Scientist: The target is archease from Ignavibacteria: MPYKFIEHPADIAVEVDGSSIEELFKSACYAWREAAMDLTSFNKESSKKFIFNGITPEILLIELLSELNFQLYSKKWVFVTIQNLLIEKTDNDYHLEIELFGQTFHPEIHRMKEEIKAITYHQMKIEKIGNQLKTMIVFDV

The starting minibinder is: MSRAERLARIIRDLIARLIEVAREMERYIRKVARQARRRFGGPDPADVRRYFLAKLARDREYRGYRSYYRALRHNLILNLEALAAQ

The predicted pose of the binder on its target:
């Protein structure tokens, strides 16, 4: 499984996995979306591209998830598929490009779950375990 | 380009994004304020203000702007600390 939700006393915790850094980031996007809403009756109506820069991959991941969260709550837009996701390292710095297909979220017909207030840095550390990259993510609700 | 120069560029871009988000958030807050005035408009500004503050506190779109702004600010602080260590 690319992600598994873990019992947490107050917030939503998820363990995400990937065979590469790009796959780990995709897993995190899908985990966020599962925590945020029920994905039914959605279509690929529009595309959006985002570019992020950060000094660690953890910072990039938080920026990406924070953007998705912002798109949902403030722009009423949700991704349906990830068309492309590329991460490049230059020296000790990281560059992320992502293209998403998605649509306008209509709260009157699409169901949101509990509001995710923030993506936290708590317990986020991307580590290689065997042939997989793994991290915990805690969504503040 | 040196790491210091890259960090400075990233910081500049984060500041620009923070300004952009703040402007969007202000426009949204003004929209909510206008709705409050239309709904509860009367001679007493305190009634309008009370309704406005209550409406804003429950508004998920406003909370989305606020949360995103805070995330950008945190990232800016991390990059400033990294630059200072150069």
């Amino acid at each position: 499984m690319p992600y598994k939700f873990i019992e947490h006393p107050a917030d939503i915790a998820v363990e995400v996995d990937g065979s590469s850094i790009e796959e780990l980031f995709k897993s995190a996007c899908y985990a966020w979306r599962e925590a945020a809403m029920d994905l039914t009756s959605f279509n690929k109506e529009s595309s959006k591209k985002f570019i992020f820069n950060g000094i660690t991959p953890e910072i990039l991941l938080i920026e990406l998830l924070s953007e998705l969260n912002f798109q949902l709550y403030s722009k009423k837009w949700v991704f349906v598929t990830i068309q492309n996701l590329l991460i490049e390292k230059t020296d000790n710095d990281y560059h992320l490009e992502i293209e998403l297909f998605g649509q306008t979220f209509h709260p009157e017909i699409h169901r949101m779950k509990e509001e995710i207030k923030a993506i936290t840095y708590h317990q986020m550390k991307i580590e290689k375990i065997g042939n997989q990259l793994k991290t915990m993510i805690v969504f503040d609700v | 380009m040196s790491r210091a120069e890259r960090l400075a560029r990233i910081i500049r871009d984060l500041i620009a994004r923070l300004i952009e988000v703040a402007r969007e958030m202000e426009r949204y807050i003004r929209k909510v304020a206008r709705q409050a005035r239309r709904r509860f408009g009367g001679p007493d500004p305190a009634d309008v203000r009370r309704y406005f503050l209550a409406k804003l506190a429950r508004d998920r779109e406003y909370r989305g702007y606020r949360s995103y702004y805070r995330a950008l600010r945190h990232n800016l602080i991390l990059n400033l600390e990294a630059l200072a260590a150069q």

All structures and binding outcomes here are computed rather than measured.

How does the binder change R6→Q fare against the starting design, our first reference?

Colleague: It is predicted to fare worse. R6 forms salt bridges with target D91 and D93, whereas glutamine only hydrogen-bonds to D91. This acidic patch probably favors a positive charge.

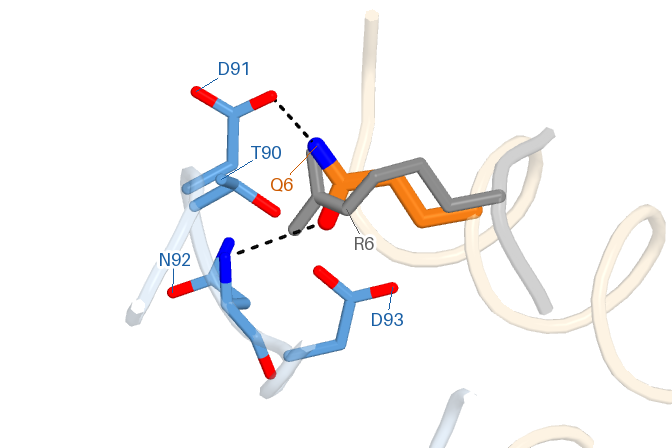
R6→Q near target D91 and D93, with the old side chain gray, the new one orange and target residues blue. Each close-up shows one of several predicted models, with close polar atoms joined by dashes; the text counts only contacts that most of the models share.

Scientist: True or false: R3→Y with Y68→K would outperform the reference.

Colleague: False, it is expected to underperform badly. In the reference, R3 pairs with target D93, while Y68 lies against target S66, E67 and F70 and hydrogen-bonds to E67. The variant cannot be placed reliably, so its contacts are unknown.

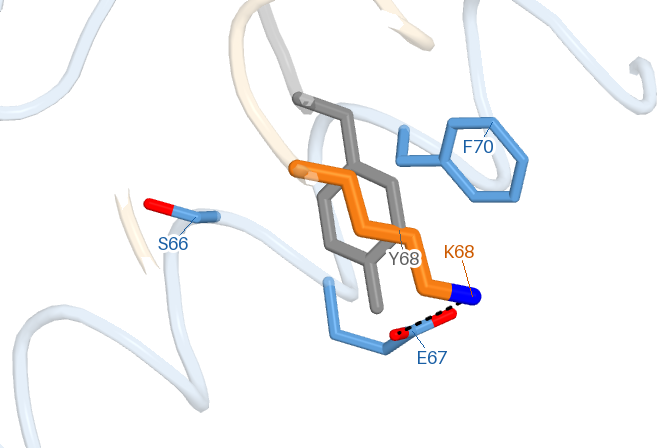
Y68→K with target S66, E67 and F70.

Scientist: Is E61→I with L78→M affinity-enhancing, affinity-reducing or neutral?

Colleague: Neutral, by prediction, so the reference stays. Isoleucine keeps the backbone hydrogen bond to target S74, which needs no particular side chain, and adds contact with target K76. Methionine still touches target I59, trading Y121 for I55.

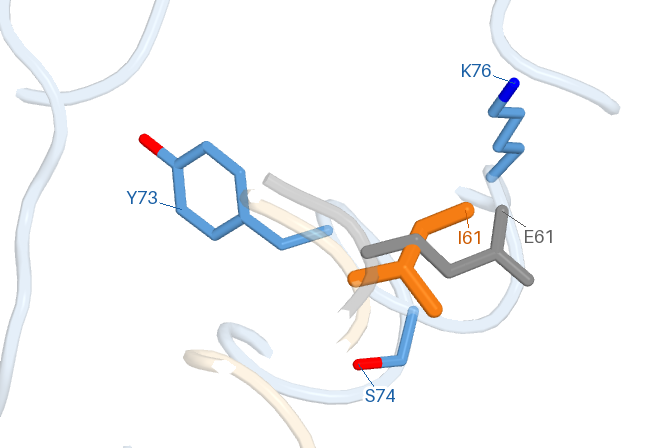
E61→I with target Y73, S74 and K76.

Scientist: How does R17→Q with H74→Y compare?

Colleague: Far worse in the predictions. Glutamine loses a faint contact with target E67, while tyrosine keeps target Y121 and adds I59. These contacts don't explain the drop, and either change could be responsible.

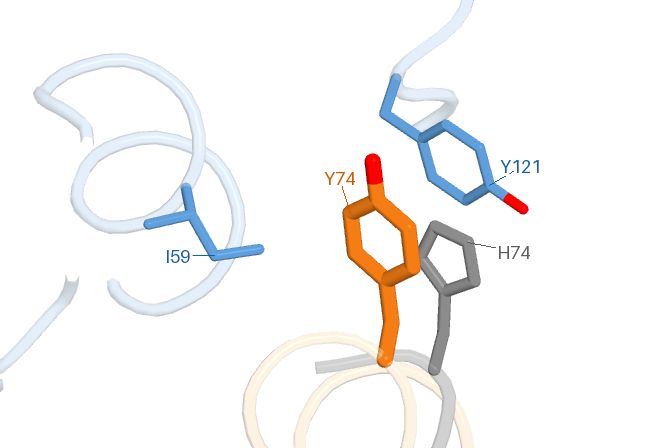
H74→Y with target I59 and Y121.

Scientist: Would S67→N with A71→I beat the reference?

Colleague: Yes, it is predicted to, and it becomes the reference. Asparagine keeps serine's hydrogen bond to the backbone of target K117 and also rests against that residue. Alanine only grazes target S66, while isoleucine lightly reaches I62, A118 and I119 too. Better filling may help, though neither change can be credited alone.

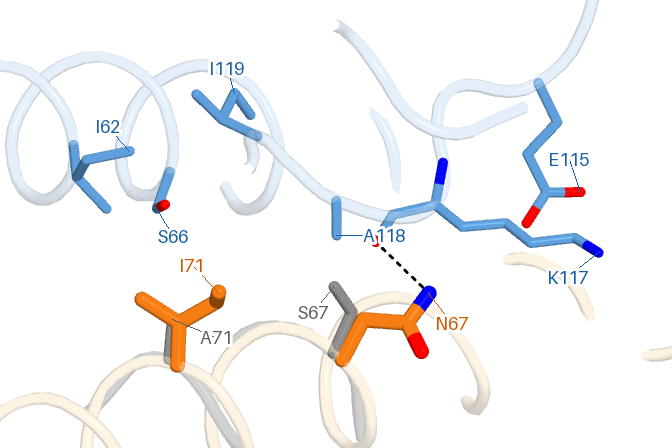
S67→N and A71→I with target I62, S66, K117 and A118.

Scientist: How would you classify L78→E?

Colleague: Strongly affinity-reducing, as modelled. Leucine sits against target I59 and Y121, and with glutamate no dependable binding arrangement emerges. Putting a charge on that hydrophobic surface is probably costly.

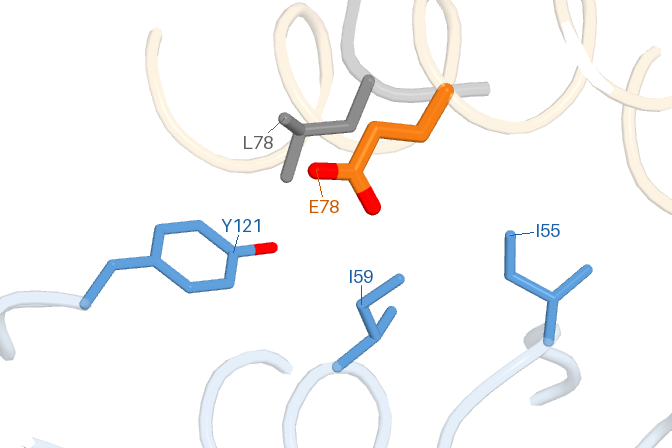
L78→E with target I55, I59 and Y121.

Scientist: How does E24→A fare?

Colleague: Far worse, computationally. Alanine cannot replace the salt bridge from E24 to target K75, and the binder's placement becomes uncertain. That charge pair may anchor the first helix.

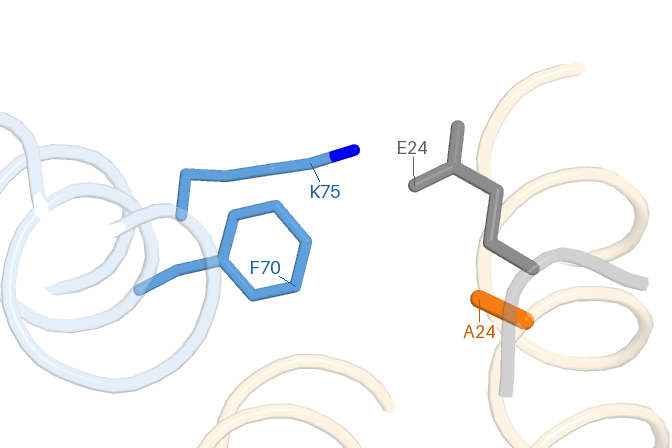
E24→A with target F70 and K75.

Scientist: True or false: R17→Q with L78→D would improve on the reference.

Colleague: False, it is predicted to fall far short. In this reference R17 forms a salt bridge with target E67, and L78 covers target I59 and Y121. The variant has no trustworthy placement. Aspartate may repeat glutamate's problem, but the arginine's loss could also contribute.

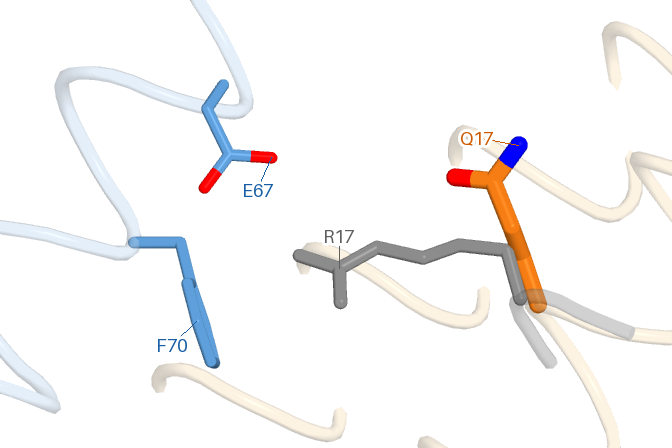
R17→Q with target E67 and F70.

Scientist: Classify R3→Y with Y68→K, this time on the current reference.

Colleague: Strongly affinity-reducing in the predictions. Y3 touches target N92 instead of pairing with D93. K68 forms a salt bridge with target E67 and still touches F70, but loses S66, and binder R17 loses its own bridge to E67. A new charge pair apparently cannot offset the combined losses.

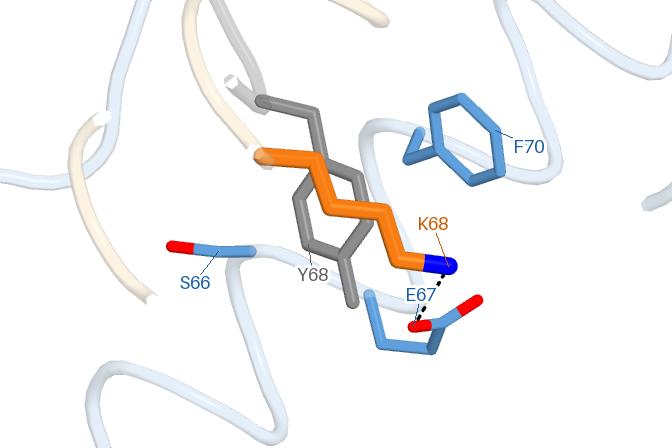
Y68→K with target S66, E67 and F70.

Scientist: How does H74→M with N75→R do?

Colleague: It is expected to do far worse. Methionine keeps histidine's contact with target Y121. Arginine trades asparagine's hydrogen bond to Y121 for a salt bridge with target E63, and binder L78 loses contact with Y121. The long arginine may disturb this patch, but its effect isn't isolated.

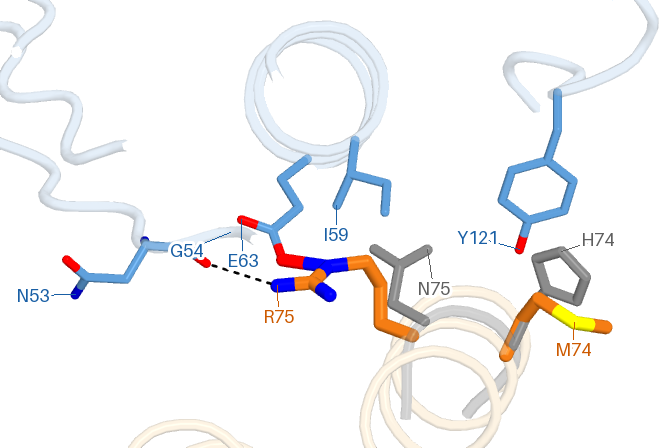
N75→R and H74→M with target I59, E63 and Y121.

Scientist: Would H74→L outperform the reference?

Colleague: Yes, according to the predictions, and it is carried forward. Leucine keeps target Y121 and adds I59, while binder I71 settles against target I62 and E63. Tyrosine also reaches I59 and Y121, so leucine's compact, nonpolar shape may matter more than contact alone.

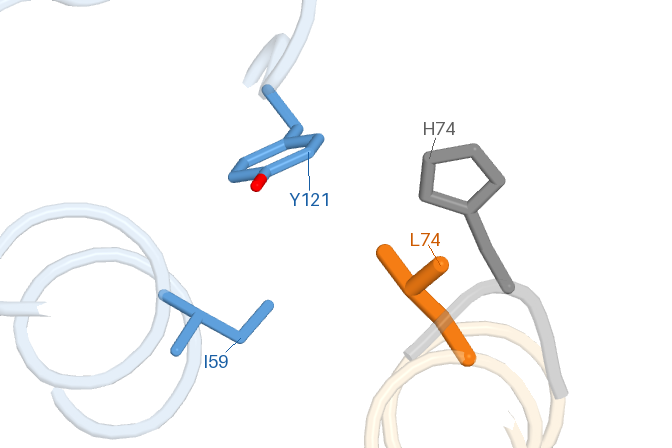
H74→L with target I59 and Y121.

Scientist: Where would you class R3→Y with R63→H?

Colleague: As affinity-reducing, by prediction. Y3 gives up the salt bridge to target D93 and finds no lasting partner. H63 touches and hydrogen-bonds to target E115, but without arginine's salt bridge. Weaker charge pairing at either site is a plausible cause.

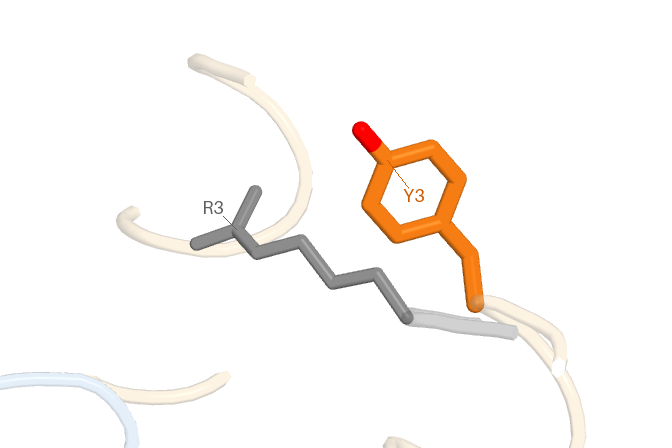
R3→Y, with the old binder laid onto the new pose and no target residue close enough to draw.

Scientist: How does R60→P with L78→M compare?

Colleague: It is predicted to fare better and becomes the reference. Proline stays against target E115, though arginine's salt bridge there and its contact with target Y73 disappear. Methionine, like leucine here, touches target I55 and I59, and binder A82 now reaches I55. Proline might steady the start of the third helix, but the two effects can't be separated.

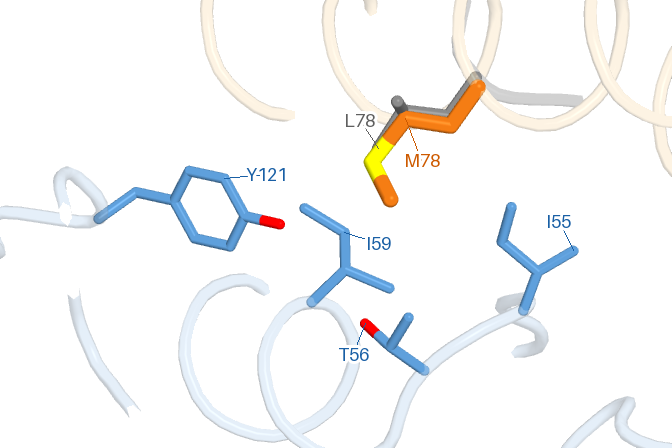
L78→M with target I55, I59 and Y121.

Scientist: True or false: R3→Y with R63→H would beat this reference.

Colleague: False, it is expected to do far worse. Y3 again trades target D93 for N92, and H63 hydrogen-bonds to target E115 in place of a salt bridge. Arginine's unfavorable closeness to the like charge of target K117 is relieved, but binder R6 loses its bridge to target D91, and binder N67 its hydrogen bond to K117. Those losses probably outweigh the relief.

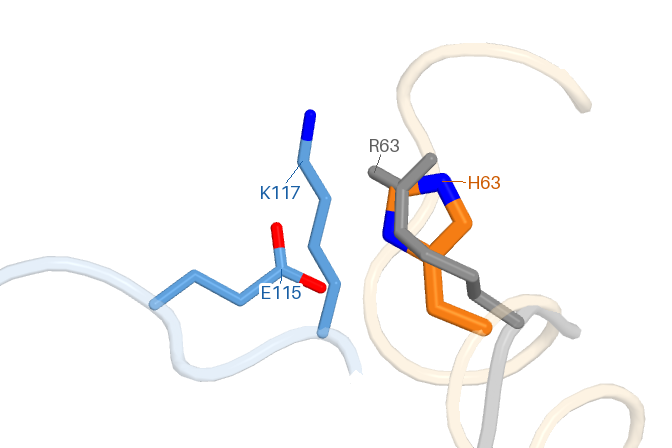
R63→H with target E115 and K117.

Scientist: Classify P60→L.

Colleague: Predicted to be strongly affinity-reducing. Proline rests on target E115, while the leucine variant has no reliable placement. Arginine is tolerated here in earlier references, so size alone is an unlikely cause. Leucine offers neither proline's rigidity nor arginine's charge, which may be why.

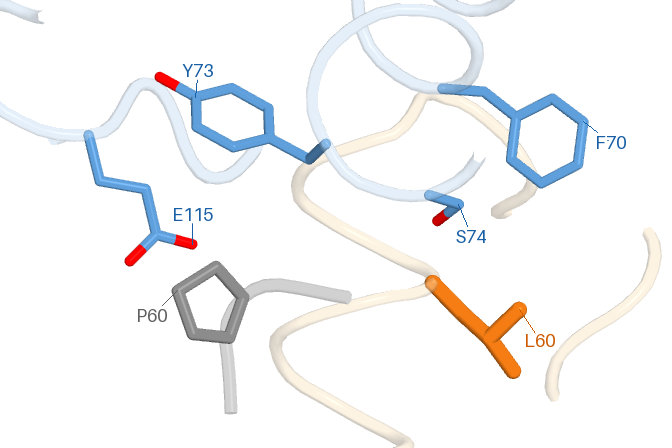
P60→L, laid onto the earlier design's pose, with target F70, Y73, S74 and E115.

Scientist: How does K55→R fare?

Colleague: About equally in the predictions, so the reference stands. This position lies on the binder's second helix, where both side chains are positive and neither keeps hold of the target.

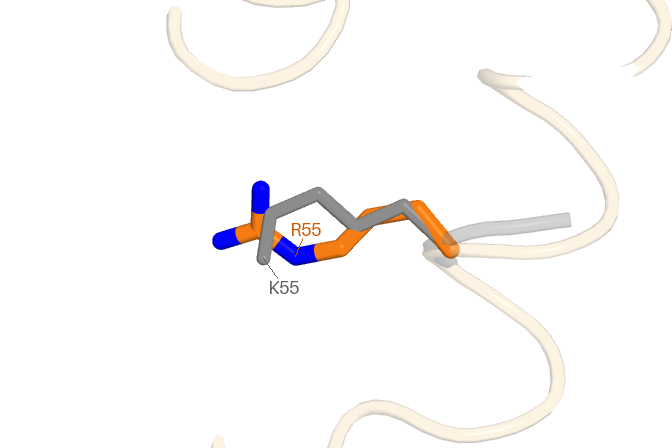
K55→R, with no target residue close enough to draw.

Scientist: Which design is best overall?

Colleague: The one carrying R60→P, S67→N, A71→I, H74→L and L78→M. It is predicted to bind far better than the start, with a confidently modelled interface: MSRAERLARIIRDLIARLIEVAREMERYIRKVARQARRRFGGPDPADVRRYFLAKLARDPEYRGYRNYYRILRLNLIMNLEALAAQ

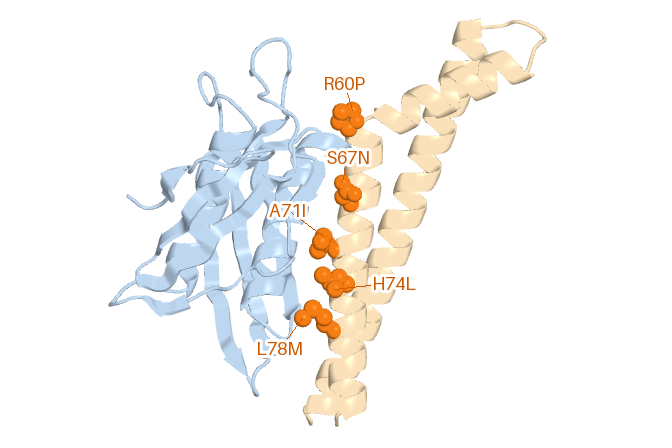
The final complex, target pale blue and binder pale orange, with side chains that differ from the start as orange spheres.

Scientist: What does this target want from a binder?

Colleague: The predictions favor complementary charges along the binder's first helix: R3 and R6 facing target D91 and D93, R17 facing E67, and E24 facing K75. Single changes support R6 and E24, while the evidence for R3 and R17 comes from paired changes.

On the third helix, they favor nonpolar I71, L74 and methionine or leucine at 78, covering target I55, I59, I62 and Y121. The best design also sets aromatic Y65 and Y68 against target F70, uses N67 and N75 for hydrogen bonds, and places P60 and R63 by target E115.

They disfavor acidic residues at binder position 78, leucine at 60, and removing the charge at 6 or 24. Added salt bridges are no guarantee, as the variants with K68 or R75 gain one and are still predicted to bind far worse.